An aspartate in a loop of the target, a cupin from a Bacillota bacterium, sat among several residues of the antibody's heavy chain. Around it lay a mixed surface of glycines, prolines, aliphatic side chains and charges.

Target sequence: MKKFPEFIRNEKNRVPDAPEGMEGFVFDGADGSQVVLWENSSGGSVGLHSHDYWEYCYVLDGVYEGIVDGKPVTLGPGDECVIPPGVPHEGKHSANYRALDIFGGQRVKR

Starting antibody Fv: VH: EVKLLESGPGLVQPSQTLSLTCTVSGFSVTEFPVSWVRQPPGKGLEWIAAIYVTGEKDYNSALKSRLSINRDTSKSQVFLKMNSLQTEDTAIYFCTRRGGEYEPPYWGPGTMVTVSS VL: DIQMTQSPPSLSASLGDKVTITCQASQDIKIFLAWYQQKPGKAPRQLIRYSDELVLGTPSRFSGSGSGRDFSFSISNVASEDIASYYCLQEGDLKTFGAGTKLEIK

Modelled complex:
Amino acid sequence: MKKFPEFIRNEKNRVPDAPEGMEGFVFDGADGSQVVLWENSSGGSVGLHSHDYWEYCYVLDGVYEGIVDGKPVTLGPGDECVIPPGVPHEGKHSANYRALDIFGGQRVKR
Amino acid sequence: EVKLLESGPGLVQPSQTLSLTCTVSGFSVTEFPVSWVRQPPGKGLEWIAAIYVTGEKDYNSALKSRLSINRDTSKSQVFLKMNSLQTEDTAIYFCTRRGGEYEPPYWGPGTMVTVSS
Amino acid sequence: DIQMTQSPPSLSASLGDKVTITCQASQDIKIFLAWYQQKPGKAPRQLIRYSDELVLGTPSRFSGSGSGRDFSFSISNVASEDIASYYCLQEGDLKTFGAGTKLEIK
Repeated sequence: MKKFPEFIRNEKNRVPDAPEGMEGFVFDGADGSQVVLWENSSGGSVGLHSHDYWEYCYVLDGVYEGIVDGKPVTLGPGDECVIPPGVPHEGKHSANYRALDIFGGQRVKR
Repeated sequence: EVKLLESGPGLVQPSQTLSLTCTVSGFSVTEFPVSWVRQPPGKGLEWIAAIYVTGEKDYNSALKSRLSINRDTSKSQVFLKMNSLQTEDTAIYFCTRRGGEYEPPYWGPGTMVTVSS
Repeated sequence: DIQMTQSPPSLSASLGDKVTITCQASQDIKIFLAWYQQKPGKAPRQLIRYSDELVLGTPSRFSGSGSGRDFSFSISNVASEDIASYYCLQEGDLKTFGAGTKLEIK
């Protein structure tokens, strides 16, 4: 599995308490936004949820299969998805998955 | 407690317009997608239309030219209109809410619509 | 539009049997298929989503499998409360129910 460069993989920015097989590196924006860079060696899922800020997802490697506002979404490398505030979404990611998530708010608490 | 309840005219004549209302409680009509599904007597299920959280709408392709789905958040209602009714539109009409985390979709009990001269 | 071919249209089984119902999609729908049970005079109830995931409250004797275009649904140890019609629903593009399978118990 391809890894992000070492300066991204900074231990102080590691997403705390990530599930086994998942690694994330979080960067806080001055405006209260967050960027999370995911390196997920094993497949996994995120249960249905919503939040009051925007989410942008961009897939670098692997596949994401989800439901956004009741509609299926399949994202492969180079695909993107925009999720408006309040929109319910859920999904599954493949093994060897790398993606960039940008949130208009604080998705990861630390 | 989540509930959905359909209401409609019961009996209508061919060529008239059907107006159905789905009244919901236990959630806002802007929190989950809501769909209409019909079932002709003795036959299978047919998905008709959906309105999504964003306000986007989808329709069954064969029926799309005759359908309109809308909602009113303040009344907790979702509406279905179908123009140019035919006897083949006789069915039980259900509204249903998309399932959430760890819960299945919810369905109303359905309302019978008979299209007859 | 995606067509769903569901087989068989009806089944007759004895208590304790295993029965299998299939659905075939006209196009690749990945894992976006659900299975519904409808008892006479009642609204449908979702049993399985994402092809193989049991919805909370679904007895473990129900199972699903498949991806892409070919999907199966099985009931092991058929019980009298399983008398119902069963429908697949594709959610890959718009929504389409299969024609249904009526299960009867001898």

Structures and outcomes here come from a prediction model rather than measurement, and real binding may differ. Numbering is sequential along each chain, and the antibody's residues are marked heavy or light.

At the start, heavy Pro33, Tyr52, Val53 and Thr54 surrounded that aspartate, target Asp69, while heavy Glu56 and Asp58 formed salt bridges with target Lys71. Light Phe32 lay across target Glu65, Gly66, Ile67 and Pro72. Light Arg49 and Tyr50 engaged target Glu90, and light Glu53 paired with target Lys92. Each design was made from, and compared with, the best so far, called the working design.

## Design 1

Heavy Glu101Gln/light Gly92Lys was predicted to be harmful. Heavy Gln101 rested against target Gly47 as the glutamate had, and light Lys92, like the glycine, only grazed target Pro72. Elsewhere, heavy Pro33 lost target Asp69 and heavy Val53 lost target Val87. The cost may have come from this loosening, since the added positive charge found no partner.

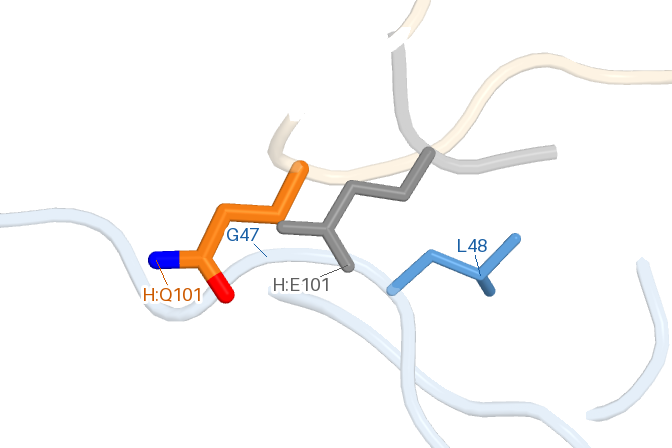
Heavy Glu101Gln beside target Gly47 and Leu48, with the old side chain gray, the new one orange and target residues blue. In every panel, a dashed line is a polar contact in that particular model; some don't hold up in repeat predictions, and the text doesn't count them.

## Design 2

The prediction for heavy Asp58Trp/heavy Gly99Trp was that it would be very harmful. The antibody could no longer be placed reliably. Heavy Asp58 had paired with target Lys71, and heavy Gly99 had skimmed target Leu48. Either the missing charge or the bulk of two indole rings could have been responsible.

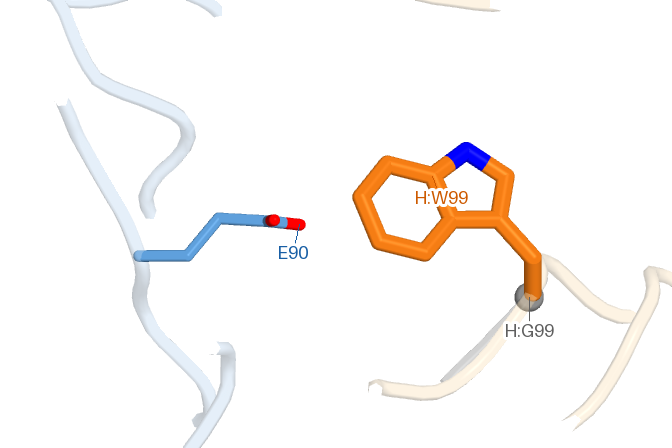
Heavy Gly99Trp laid onto the earlier design's pose, with target Glu90.

## Design 3

Heavy Val53Phe/light Glu53Tyr came out as severely harmful, leaving no trustworthy model of the complex. Heavy Val53 had nestled against target Asp69, Val87 and Pro88, with its backbone hydrogen-bonded to the aspartate, and a phenyl ring may have been too large there. Tyrosine at light 53 also could not replace the salt bridge to target Lys92.

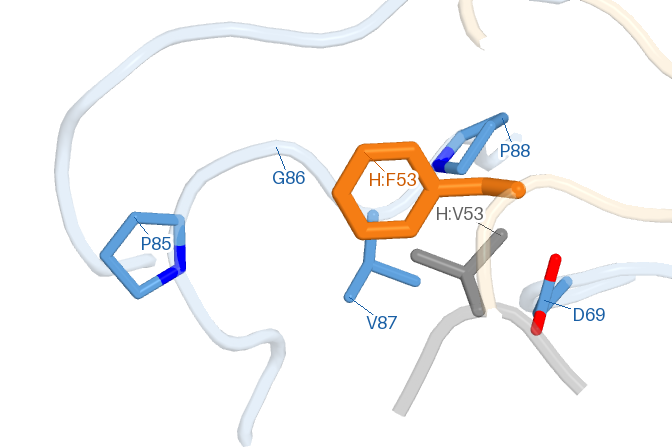
Heavy Val53Phe among target Asp69, Pro85, Gly86, Val87 and Pro88.

## Design 4

Together, heavy Tyr52Phe/light Lys30Leu were predicted to be highly harmful, and the binding arrangement became uncertain. Heavy Tyr52 had leaned on target Asp69 and Lys71, and light Lys30 on target Thr74. Removing a hydroxyl and a charge may have suited these polar surroundings poorly, though the contacts did not show which mattered.

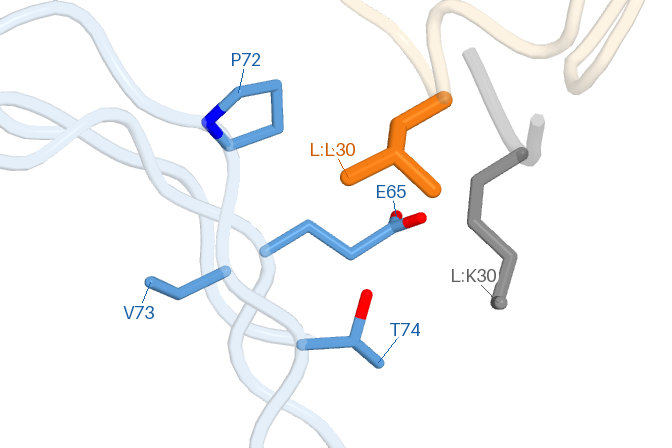
Light Lys30Leu near target Glu65, Pro72, Val73 and Thr74.

## Design 5

Heavy Glu103Ala/light Asp93Pro was predicted to be helpful and became the working design. Neither acid had held a steady target contact, nor did the alanine, and light Pro93 only brushed target Pro72. The gains lay elsewhere: heavy Phe32 met target Pro88, heavy Tyr102 took over from heavy Glu101 against target Gly47, and light Lys95 hydrogen-bonded to the backbone of target Gly70. Proline may have stiffened CDR-L3, or shedding two negative charges may have eased the approach.

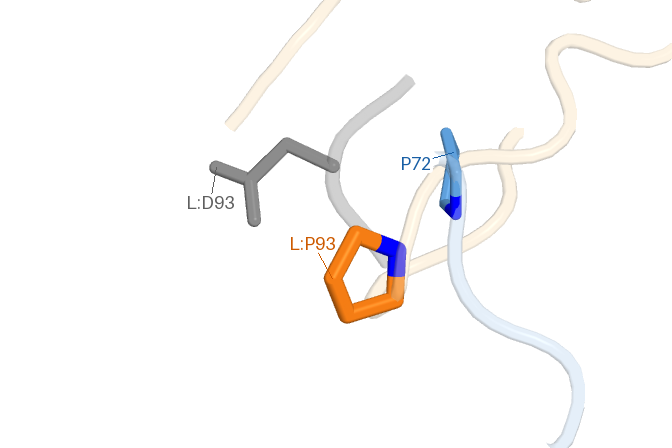
Light Asp93Pro near target Pro72, with the old binder laid onto the new pose.

## Design 6

Heavy Glu101Ser/light Lys95Met appeared harmless, but offered no gain and was not kept. Heavy Ser101 hydrogen-bonded to the backbone of target Leu48, which the glutamate had only skimmed, while light Met95 gave up the lysine's bond to target Gly70. Heavy Tyr102 also slipped off target Gly47, and light Asp52 lost a salt bridge to target Lys92. The new bond may have offset these losses.

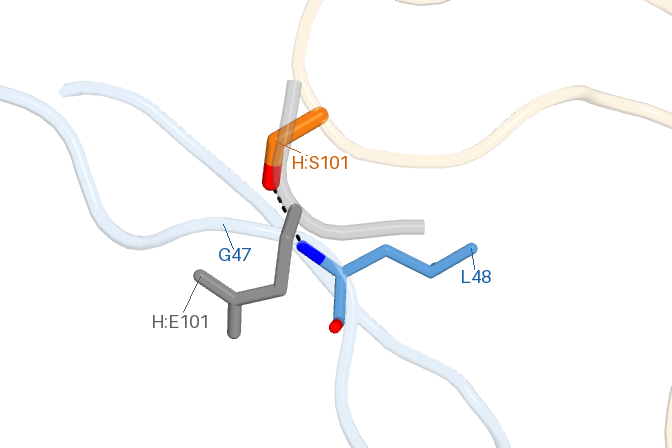
Heavy Glu101Ser beside target Gly47 and Leu48.

## Design 7

With heavy Thr54Tyr/heavy Tyr102Ile, the predicted effect was helpful, and both changes were carried forward. Heavy Thr54 had bonded through its backbone to target Asp69. The tyrosine instead lay against target Pro84 and Val87 and hydrogen-bonded to the backbone of target Pro85. Heavy Ile102 made no lasting contact, whereas heavy Tyr102 had touched target Gly47 and bonded to the backbone of target Ser45. The gain therefore probably came from position 54, where a ring with a polar tip matched a nonpolar patch with exposed backbone.

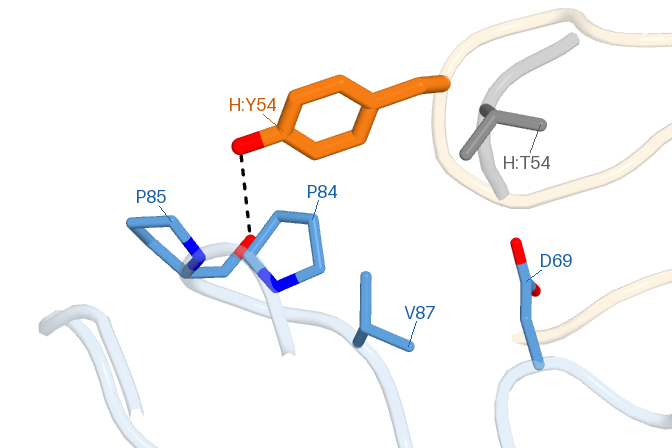
Heavy Thr54Tyr with target Asp69, Pro84, Pro85 and Val87.

## Design 8

Heavy Glu56Asp/light Lys30Gly was expected to be harmful. Heavy Asp56 kept the glutamate's charge but, one carbon shorter, no longer formed the salt bridge to target Lys71. Light Gly30 lost the lysine's contact with target Thr74 and only grazed target Glu65. Both positions seemed to need reach.

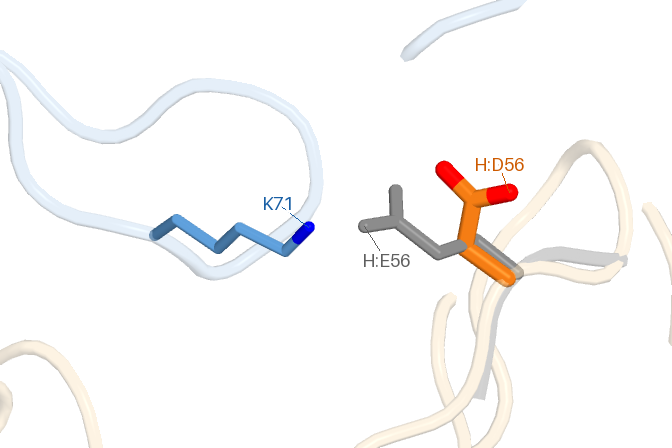
Heavy Glu56Asp and target Lys71.

## Design 9

For heavy Phe32Trp/light Glu91Ile, the forecast was strongly harmful, with no dependable placement on the target. Heavy Phe32 had fitted against target Leu48 and Pro88, where a larger ring might not have had room. Light Glu91 had been only marginally in touch with target Gly70 and Pro72, but a branched replacement could have disturbed its loop.

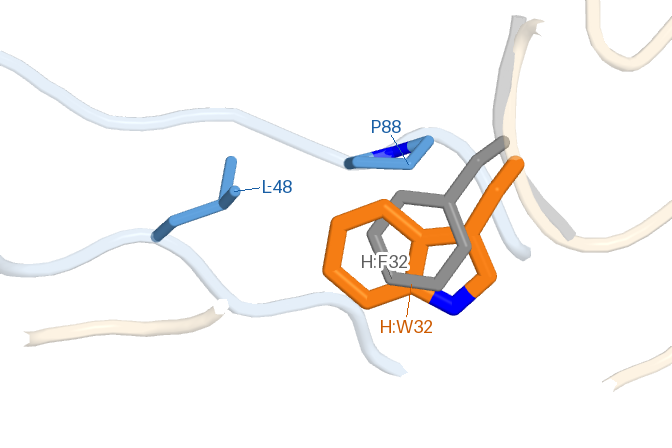
Heavy Phe32Trp with target Leu48 and Pro88.

## Design 10

Heavy Tyr52Thr/light Pro93Asp was predicted to be very harmful. Threonine lost the ring's contacts with target Asp69 and Lys71, and light Asp93 lost the proline's faint touch on target Pro72. The antibody shifted, bringing heavy Glu101 against target Val46, Gly47 and His49. Meanwhile heavy Phe32 left target Pro88, heavy Pro33 left target Asp69, and heavy Val53 lost its backbone bond to that aspartate. Heavy Tyr52 may have braced this cluster, although the design also undid an earlier accepted change.

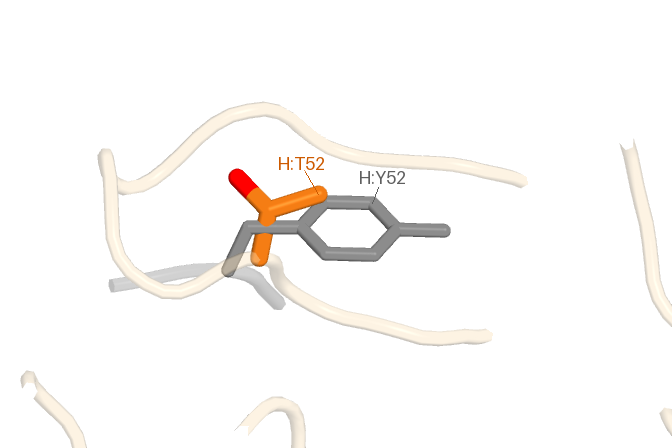
Heavy Tyr52Thr, with the old binder laid onto the new pose and no target residue close enough to draw.

## Design 11

Heavy Gly99Glu/light Lys30Arg emerged as helpful in the prediction and became the working design. Light Arg30 kept the lysine's contact with target Thr74 and added a salt bridge to target Glu65, while neighbouring light Ile31 settled against target Lys92. Heavy Glu99, like the glycine, merely skimmed target Leu48. Arginine's longer reach and broad charged tip were the likelier source of the gain.

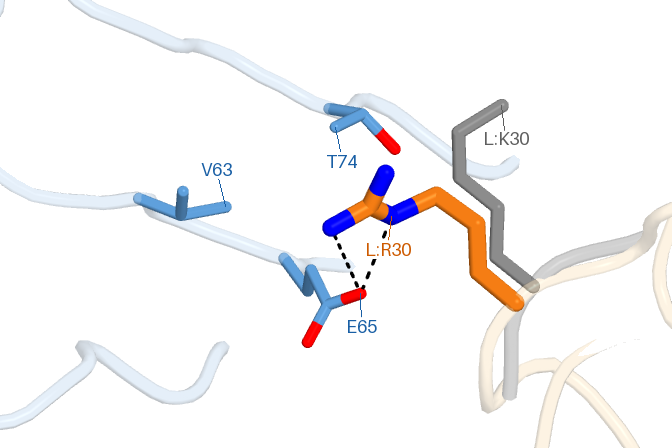
Light Lys30Arg with target Val63, Glu65 and Thr74.

## Design 12

Heavy Tyr54Thr/heavy Glu101Ser was predicted to be harmful. Threonine recovered the backbone bond to target Asp69 but surrendered the tyrosine's contacts with target Pro84, Pro85 and Val87, and light Ile31 lost target Lys92. Heavy 101 stayed peripheral with either side chain. Because the same serine had been tolerated in design 6, this supported the value of heavy Tyr54.

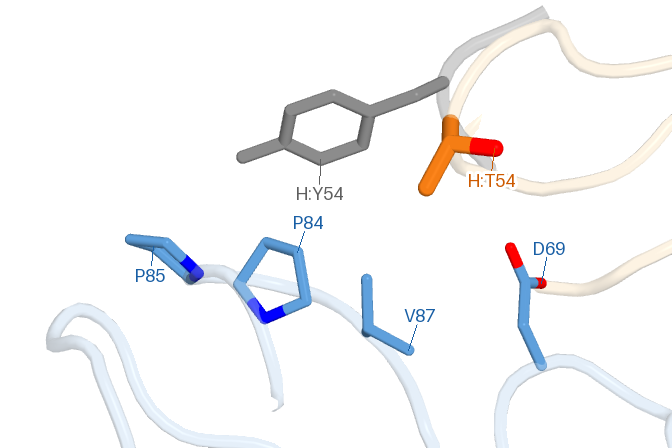
Heavy Tyr54Thr with target Asp69, Pro84, Pro85 and Val87.

## Design 13

Heavy Glu31Leu/light Ile31Thr registered as severely harmful. Heavy Leu31 pressed against target Gly86, which the glutamate had only brushed. Light Thr31 traded the isoleucine's packing against target Glu65 and Lys92 for a hydrogen bond to the glutamate, and light Glu53 lost its salt bridge to the lysine. Isoleucine may have supported that pairing by lying along the lysine's aliphatic stem.

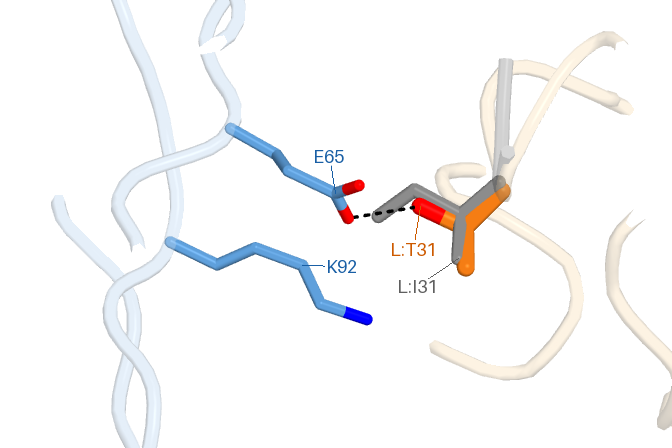
Light Ile31Thr with target Glu65 and Lys92.

## Design 14

Heavy Pro33Asn/heavy Tyr54Asn was computed to be highly harmful, and no convincing complex formed. Heavy Pro33 had rested against target Asp69, and heavy Tyr54 had covered target Pro84 and Val87. Small polar amides probably supplied neither the proline's rigidity nor the tyrosine's broad face.

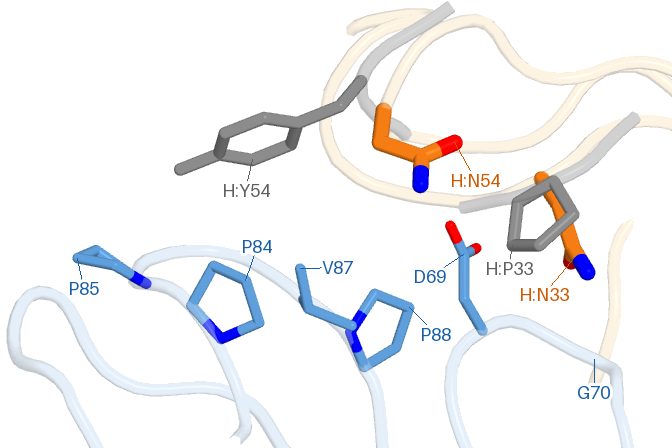
Heavy Tyr54Asn and heavy Pro33Asn with target Asp69, Gly70, Pro84, Pro85, Val87 and Pro88.

## Design 15

The pair heavy Arg98Ile/light Glu91Met was predicted to be harmless, and the working design stayed as it was. Heavy Arg98 had touched target Ile67 and formed a salt bridge with target Glu90, and isoleucine did neither. Light Met91 remained as loosely associated with target Ile67, Gly70 and Pro72 as the glutamate had been, while heavy Glu99 gained contact with target Gly70. The salt bridge seemed dispensable in this combination, for reasons the contacts left unclear.

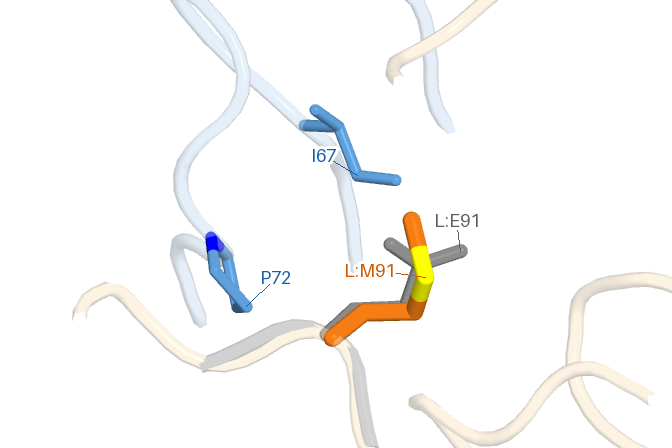
Light Glu91Met near target Ile67 and Pro72.

## Design 16

Heavy Gly100Leu/light Phe32Trp was predicted to be very harmful. Light Trp32 covered the same target residues as the phenylalanine, and heavy Leu100 turned a glancing touch on target Leu48 into close contact. Heavy Glu101 gained a backbone bond to target Leu48, and light Arg30 a hydrogen bond to target Thr74, but heavy Arg98 lost target Ile67 and light Ile31 lost target Lys92. The contacts hardly explained so large a cost, though crowding or lost glycine flexibility was plausible.

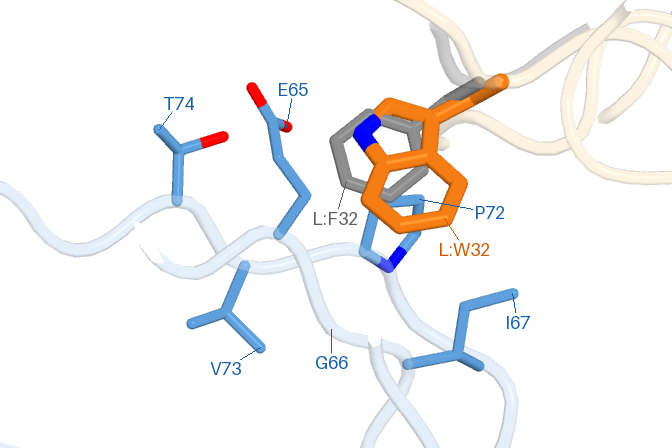
Light Phe32Trp over target Glu65, Gly66, Ile67, Pro72, Val73 and Thr74.

## The resulting antibody

Design 11 was the best overall, predicted to be far better than the start and to have a well-defined interface. It carried heavy Thr54Tyr/Gly99Glu/Tyr102Ile/Glu103Ala and light Lys30Arg/Asp93Pro.

Final sequences: VH: EVKLLESGPGLVQPSQTLSLTCTVSGFSVTEFPVSWVRQPPGKGLEWIAAIYVYGEKDYNSALKSRLSINRDTSKSQVFLKMNSLQTEDTAIYFCTRREGEIAPPYWGPGTMVTVSS VL: DIQMTQSPPSLSASLGDKVTITCQASQDIRIFLAWYQQKPGKAPRQLIRYSDELVLGTPSRFSGSGSGRDFSFSISNVASEDIASYYCLQEGPLKTFGAGTKLEIK

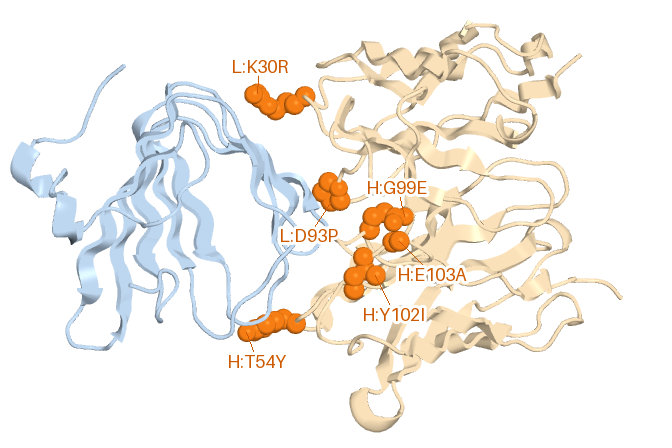
The whole final complex, with the target pale blue, the binder pale orange and side chains that differ from the start as orange spheres.

## What this target wanted

Because changes came in pairs, preferences at single positions remained inferences. On the heavy chain, the predictions favored Pro33, Tyr52 and a compact Val53 around target Asp69, with Phe32 against target Leu48 and Pro88. They favored tyrosine at heavy 54, to cover target Pro84 and Val87 and bond to the backbone between them, and an acid as long as glutamate at heavy 56 for target Lys71.

On the light chain, they favored arginine at 30 for target Glu65, and nonpolar Ile31 and acidic Glu53 for target Lys92. Light Phe32 covered the stretch from target Glu65 to Ile67 along with Pro72, light Tyr50 bonded to target Glu90, and proline was preferred at light 93.

Heavy 98 and 101 and light 91 and 95 tolerated some replacements. The predictions argued against enlarging closely fitted residues such as heavy Val53 or either Phe32, shortening side chains that reached a charge, and accepting a new contact at the expense of those around target Asp69 or Lys92.